# Editing a minibinder against a Lokiarchaeota Roadblock/LAMTOR2 protein

The target was a Roadblock/LAMTOR2 domain-containing protein from Candidatus Lokiarchaeota.

Target sequence: MDIEQLIPEFNAFQQEFPDFDLFIILASDGEVLYSSNPEKVNPEETRSLMHAWLKRESACMFGQKRYPILSWEPLQFAARNVKGKDALVGTITQSSYYLLAHLKAGAELAPAIGAIQLNRKFWKLI

Starting binder sequence: MSEERRRLMKEIQKAAEVIQLLYRADNAGDDSDDDKEDYKELIKMLKKLLKENNSPEFVEAVEAIIYYFYFKQ

Backbone model:
């Protein structure tokens, strides 16, 4: 998928779901292929996050915060930072990339639903 | 769906996440400082949800969720 064609799609998705503030495309080993805000992404954390997701570990680290994992499903990854109340959501795509996104604290959208919306929008695009 | 019912469902969903995380903390077998801090916060969150939502429907939903995780394995 051409990254230039994806940026407008991420912008449109964020307009529909404004509580999302970060999008990341990962390979299965956690390599960062794209980020909407590179300064917020630590490649060592994303490698460990993909390991936690695929191996069903109890929590992952992102942005130096701990996110206990609610779901490890390939189509429906969800994790919550308890103290900060923000969340991570994710889904596998048709080409076997992993789309990860961050939900701001106070979001009305549940992480599991956010993952479903990501999958519906981006399954065929990535 | 009415606005009142949509709010109720969202509050139930919040409670479900809190209870799931409490259950995992209770069954993790690891007592790290991060787990203890999370557990205290989760208890506070559940107490707040129960204080702010006193309808019979909400209380019944919370009880069903607790039963599902803690008694129906």
């Amino acid at each position: 998928m051409d990254i230039e064609q994806l940026i407008p799609e991420f912008n449109a998705f964020q307009q529909e779901f404004p509580d999302f503030d970060l999008f990341i495309i990962l390979a299965s080993d956690g390599e960062v292929l794209y980020s909407s805000n590179p300064e917020k992404v630590n490649p060592e954390e994303t490698r460990s996050l993909m390991h936690a997701w695929l191996k069903r570990e109890s929590a992952c680290m992102f942005g130096q915060k701990r996110y206990p994992i609610l779901s490890w499903e390939p189509l429906q990854f969800a994790a919550r930072n308890v103290k900060g109340k923000d969340a991570l959501v994710g889904t596998i795509t048709q080409s076997s990339y992993y789309l990860l996104a961050h939900l701001k604290a106070g979001a009305e959208l549940a992480p599991a639903i956010g993952a479903i919306q990501l999958n519906r929008k981006f399954w065929k695009l990535i | 769906m009415s606005e009142e019912r949509r709010r109720l469902m969202k509050e139930i969903q919040k409670a479900a996440e809190v209870i799931q995380l409490l259950y995992r903390a209770d069954n993790a077998g690891d007592d790290s400082d991060d787990d203890k801090e999370d557990y205290k916060e989760l208890i506070k969150m559940l107490k707040k949800l129960l204080k702010e939502n006193n309808s019979p429907e909400f209380v019944e939903a919370v009880e069903a969720i607790i039963y599902y995780f803690y008694f129906k394995q």

All structures and binding changes described here were computed predictions rather than measurements.

## Round 1

The Lys10Asn/Arg24Ile/Glu37Asp/Leu42Met variant was predicted to bind more weakly than the starting binder, which remained the working design. Binder Lys10 had formed a salt bridge with target Glu108, while Arg24 had hydrogen-bonded to the target backbone at Ile69 and Leu70. Asparagine lacks the charge and isoleucine the side-chain donors for these interactions, but the variant could not be placed reliably, leaving the cause uncertain.

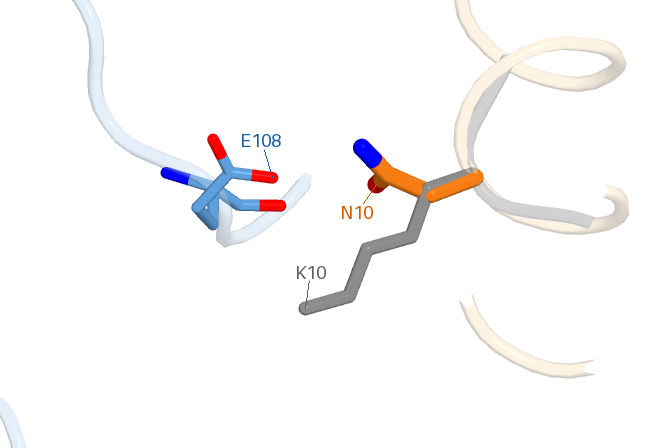
Lys10Asn overlaid on the earlier pose near target Glu108, with the old side chain gray, the new one orange and the target blue. Only one of the repeated predictions is pictured each time, with dashes for its possible hydrogen bonds; the text goes by what most predictions agree on, which may be fewer bonds.

## Round 2

Relative to the working design, Gln13Glu/Asp34Tyr/Glu37Ser/Asp38Ala gave a far poorer predicted binder, with no dependable binding geometry. In the binder's second helix, Asp38 had paired with target Arg66 and rested against Val82, whereas Asp34 and Glu37 had only grazed the target. Losing that salt bridge plausibly mattered, although no edit was isolated.

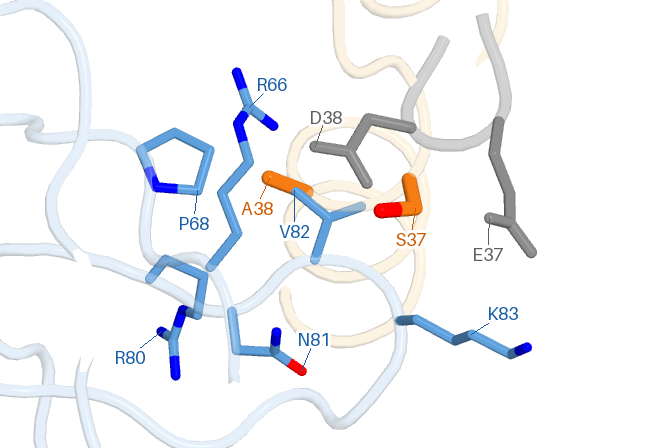
Asp38Ala and Glu37Ser overlaid near target Arg66, Val82 and Lys83.

## Round 3

Asp38Ser/Leu42Arg was predicted to yield a much worse binder, and its placement was uncertain. Both original side chains had lain against target Val82. Removing an acid and adding a base probably suited this region poorly, given the positive charges of target Arg66, Lys83 and Lys85.

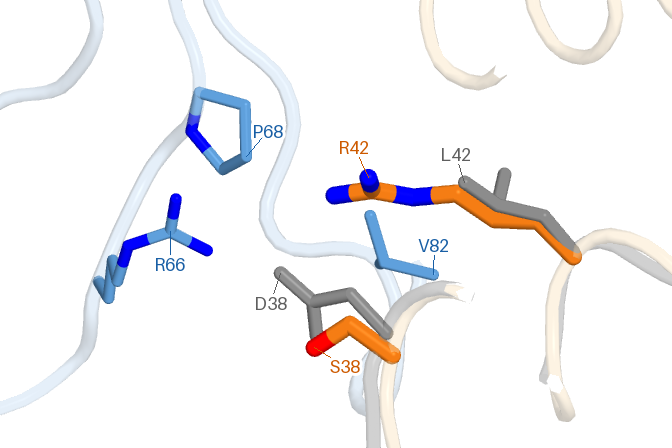
Asp38Ser/Leu42Arg overlaid near target Arg66, Pro68 and Val82.

## Round 4

Computed affinity following Asp35Phe/Asp38Tyr was far lower. Both binder aspartates had formed salt bridges with target Arg66, which neutral aromatic rings cannot reproduce. Added bulk may also have interfered, but no trustworthy complex emerged to show this.

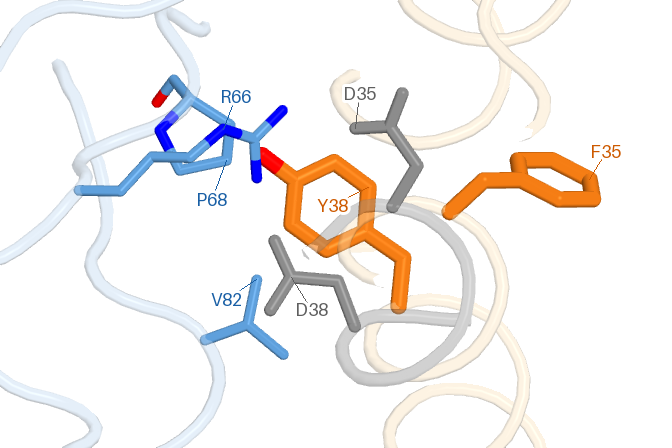
Asp35Phe/Asp38Tyr overlaid near target Arg66, Pro68 and Val82.

## Round 5

Glu17Ile/Asp35Gln sent predicted binding sharply down and left the binder's orientation unresolved. Glu17, in its first helix, had contacted target Leu70 and paired with Arg80. Since Asp35 had paired with target Arg66, the edits removed a charge partner from each of two helices, and either loss could have contributed.

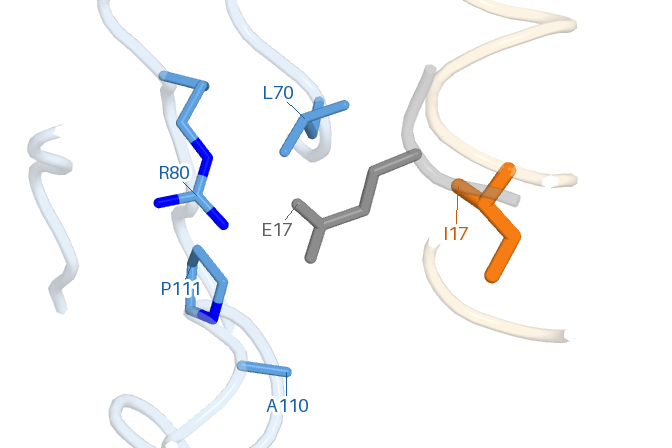
Glu17Ile overlaid near target Leu70, Arg80, Ala110 and Pro111.

## Round 6

According to the prediction, Asp35Ala/Met45Gln made the binder far better at holding the target, and both edits entered the working design. Met45 had leaned on target Lys85; Gln45, similar in length but ending in an amide, hydrogen-bonded to the backbone of target Val82.

Ala35 gave up the salt bridge to target Arg66, but Asp30 in the binder's loop formed one instead, and binder Leu21 gained contact with target Pro68. Binder Arg24 lost its hydrogen bond to target Ile69, and binder Glu41 its salt bridge to target Lys85. The interface appeared to have resettled, and neither edit could be credited alone.

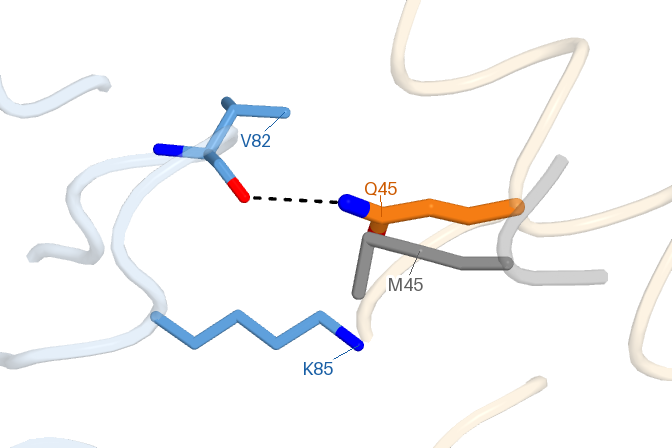
Met45Gln beside target Val82 and Lys85.

## Round 7

All told, the Asp33Lys variant was expected to bind about as well as the working design, and it was not adopted. Neither side chain held a persistent target contact, which probably explained why the charge reversal was tolerated.

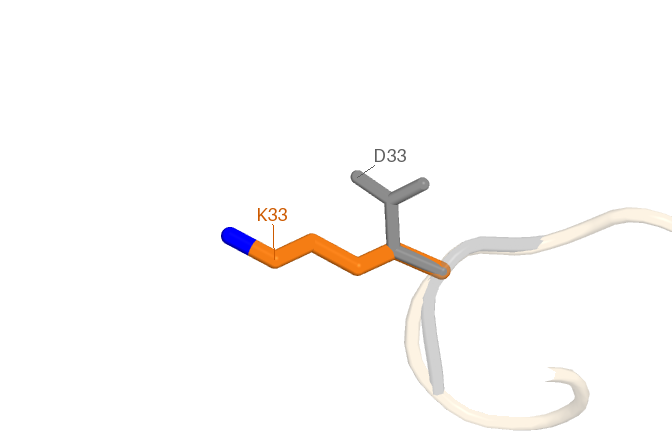
Asp33Lys, with no target residue close enough to draw.

## Round 8

Compared with the working design, Ala28Ser/Asp33Lys/Asn54Pro/Lys72Leu produced a better predicted binder, and all four edits were kept. Ser28 only brushed target Ser58, as alanine had, and the other positions made no lasting contact before or after. The contacts did not explain the gain.

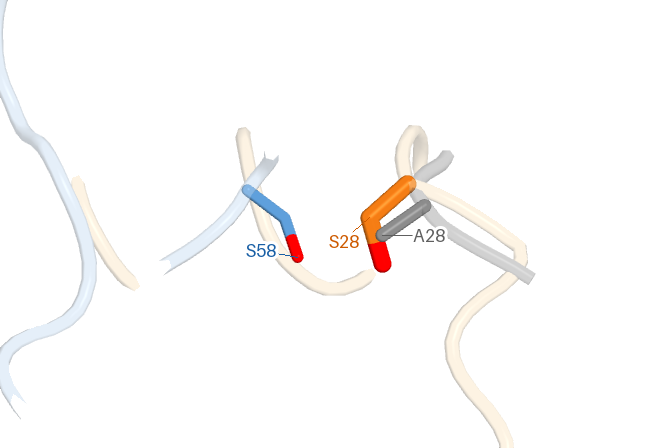
Ala28Ser beside target Ser58.

## Round 9

Gln13Lys/Gln20Val/Leu21Lys/Ala35Val was modelled as a much worse binder, without a credible docking arrangement. Binder Gln20 had hydrogen-bonded to the backbone of target Leu70, and Leu21 had nestled against target Pro68, Leu70 and Arg80. Valine's side chain cannot form that bond, and lysine would bring positive charge beside the arginine; both were plausible liabilities.

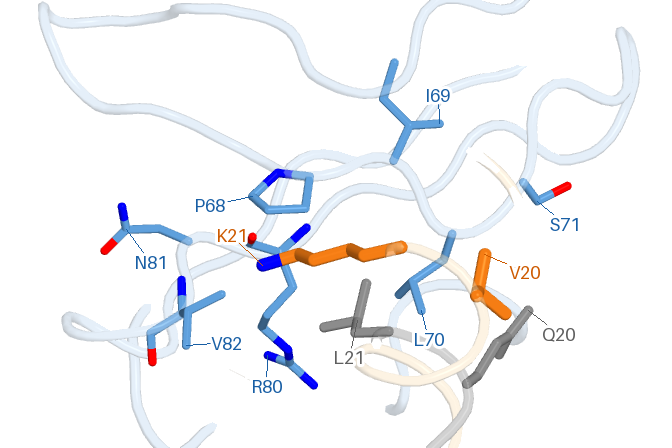
Gln20Val and Leu21Lys overlaid near target Pro68, Leu70 and Arg80.

## Round 10

Predicted affinity after Ser28Thr/Ala35Leu/Leu42Phe/Gln45Ala turned out far lower, and no reliable pose was found. Alanine removed the amide through which binder Gln45 had bonded to target Val82, while phenylalanine may have crowded that same valine. Their effects could not be separated from those of the other edits.

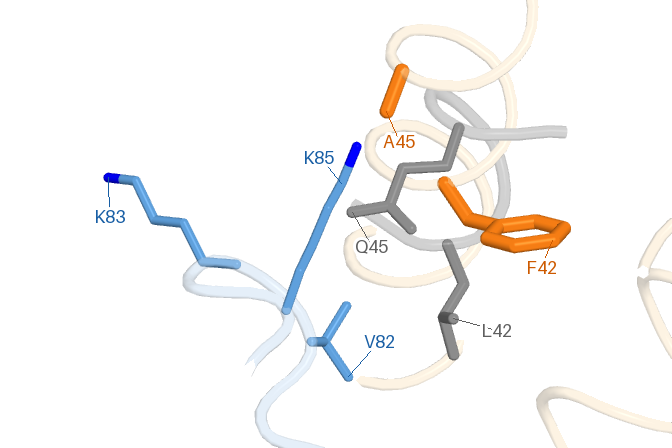
Leu42Phe and Gln45Ala overlaid near target Val82, Lys83 and Lys85.

## Round 11

With Asp38Arg alone, computed binding fell steeply and the complex became poorly defined. Binder Asp38 had paired with target Arg66 while touching Val82. This edit isolated the position's importance, the likely explanation being that a short, attracting side chain had become a long, repelling one.

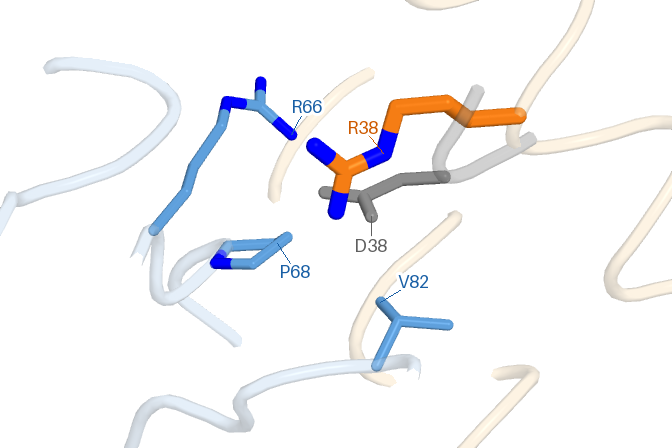
Asp38Arg overlaid near target Arg66, Pro68 and Val82.

## Round 12

In the prediction, Glu17Trp/Asp30Glu made the binder far worse at holding the target. Glu30 preserved the loop's hydrogen bond to target Ser58 and salt bridge to Arg66. Trp17 lay against target Arg80, Ala110 and Pro111, but the salt bridge to Arg80 disappeared, as did binder Leu21's contact with it. This suggested, without proof, that aromatic packing was a poor substitute for the charge pair.

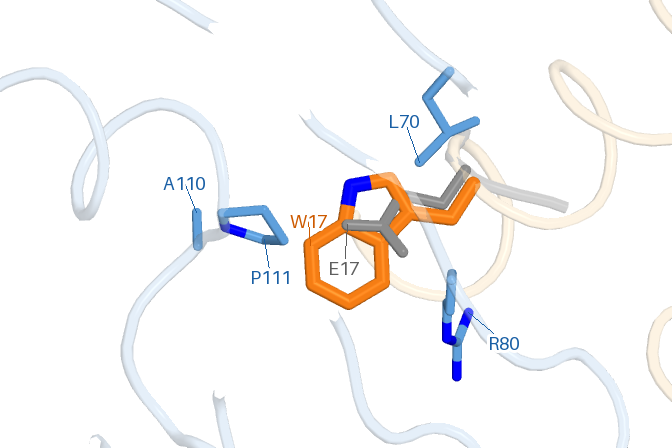
Glu17Trp among target Leu70, Arg80, Ala110 and Pro111.

## Round 13

The Arg24Phe variant was predicted to bind more strongly and became the working design. Arg24 had hydrogen-bonded to the backbone of target Leu70 and rested on Trp72. Phe24 surrendered the bond but packed against both residues. Its flat, nonpolar ring apparently suited this hydrophobic patch better than a flexible, charged chain.

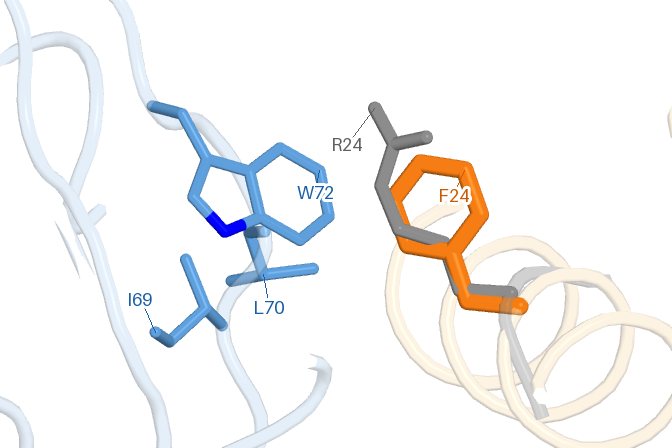
Arg24Phe beside target Ile69, Leu70 and Trp72.

## Round 14

Against the working design, Arg5Glu/Phe24Ile/Ala25Ile/Gln73Asn gave a poorer predicted binder. Ile24 still touched target Leu70 and Trp72, and the other edited positions had no stable contacts. Binder Asp30 and Asp34 even gained contacts with target Ser58 and Arg66, respectively. Branched isoleucine may have covered the patch less well than a ring, but the contacts gave no clear explanation.

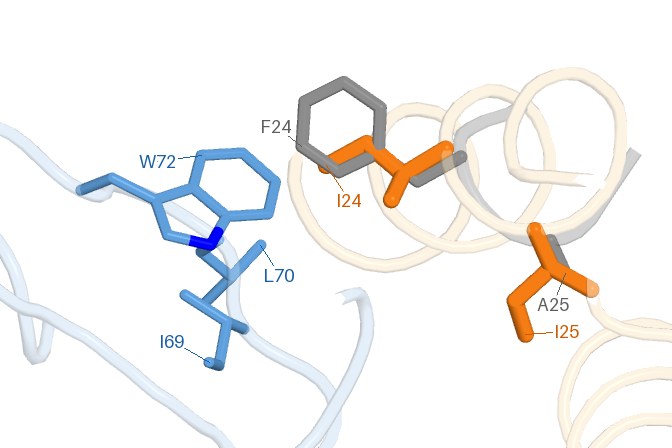
Phe24Ile and Ala25Ile with target Ile69, Leu70 and Trp72.

## Round 15

Lys10Ala/Ser28Asn/Ala35Phe/Leu42Gln was computed to be a much worse binder, with no well-supported placement. The edits removed binder Lys10's salt bridge to target Glu108, put a polar group where Leu42 had met target Val82, and enlarged two marginal residues. Any of these could have contributed.

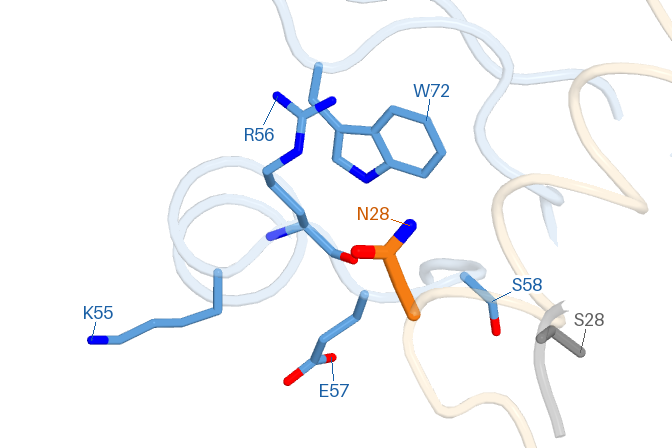
Ser28Asn overlaid near target Glu57, Ser58 and Trp72.

## Round 16

Modelled affinity following Glu17Leu/Asp38Trp was far lower, and the binding mode was unresolved. The binder's acids had paired with target Arg80 and Arg66, respectively. Although they had also touched target Leu70 and Val82, hydrophobic replacements seemingly could not make up for the lost charges.

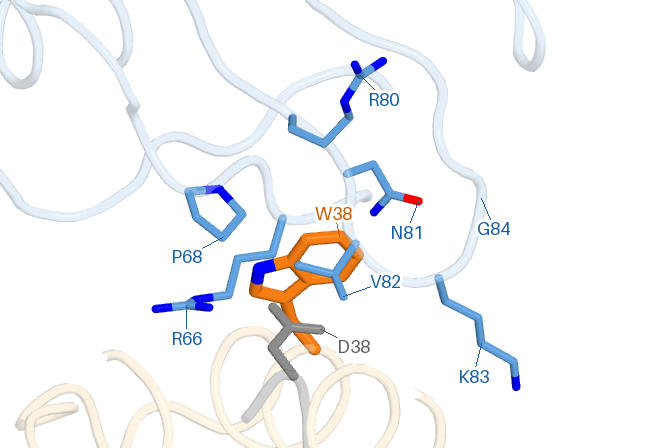
Asp38Trp overlaid near target Arg66, Arg80 and Val82.

## Round 17

Asp38Lys/Leu42Arg took predicted binding far below that of the working design, leaving no convincing pose. Two bases replaced the acid paired with target Arg66 and the leucine against target Val82. As in rounds 3 and 11, repulsion from this basic region was a reasonable inference.

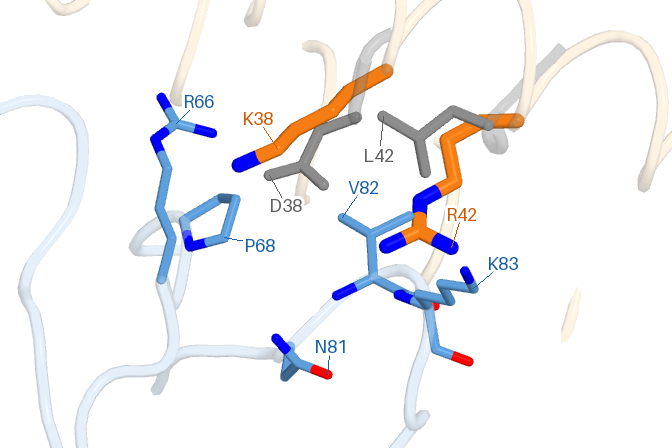
Asp38Lys/Leu42Arg overlaid near target Arg66, Val82 and Lys83.

## Round 18

Ala35Arg/Gln45Asn was predicted to make the binder worse at holding the target, so the working design stood. Arg35, like alanine, only skimmed target Arg66. Asn45 hydrogen-bonded to target Lys85 but lacked glutamine's bond to the Val82 backbone. Its shorter reach, or the new positive charge near target Arg66, may have been responsible.

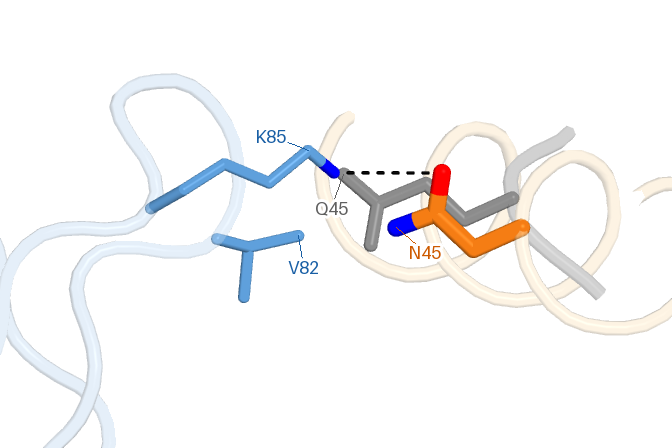
Gln45Asn beside target Val82 and Lys85.

## The final design and the target's preferences

The best design arose in round 13 and was predicted to bind far better than the start, with a confidently modelled interface. It carried Arg24Phe/Ala28Ser/Asp33Lys/Asp35Ala/Met45Gln/Asn54Pro/Lys72Leu.

Final binder sequence: MSEERRRLMKEIQKAAEVIQLLYFADNSGDDSKDAKEDYKELIKQLKKLLKENPSPEFVEAVEAIIYYFYFLQ

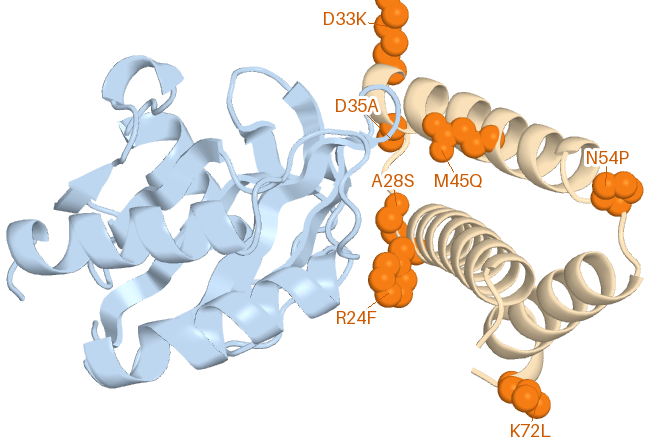
The final complex, with the target pale blue, the binder pale orange and side chains differing from the start as orange spheres.

The predictions favored acids facing the target's arginines: binder Glu17 at Arg80, and binder Asp30 and Asp38 at Arg66. Binder Lys10 supplied the opposite pairing with target Glu108. On the first helix, nonpolar Leu21 and aromatic Phe24 covered target Pro68, Leu70 and Trp72, while Gln20 offered an amide to the target backbone. On the second, binder Glu41 and Leu42 lay against target Val82, and Gln45, favored together with a small Ala35, reached its backbone.

Only Phe24 and Asp38 were supported by single edits; the other preferences rested on combinations or contacts alone. On that evidence, the predictions argued against removing the acids at binder positions 17 and 38, bringing positive charge or bulk toward target Arg66 and Val82, and shortening the binder's backbone-bonding glutamines.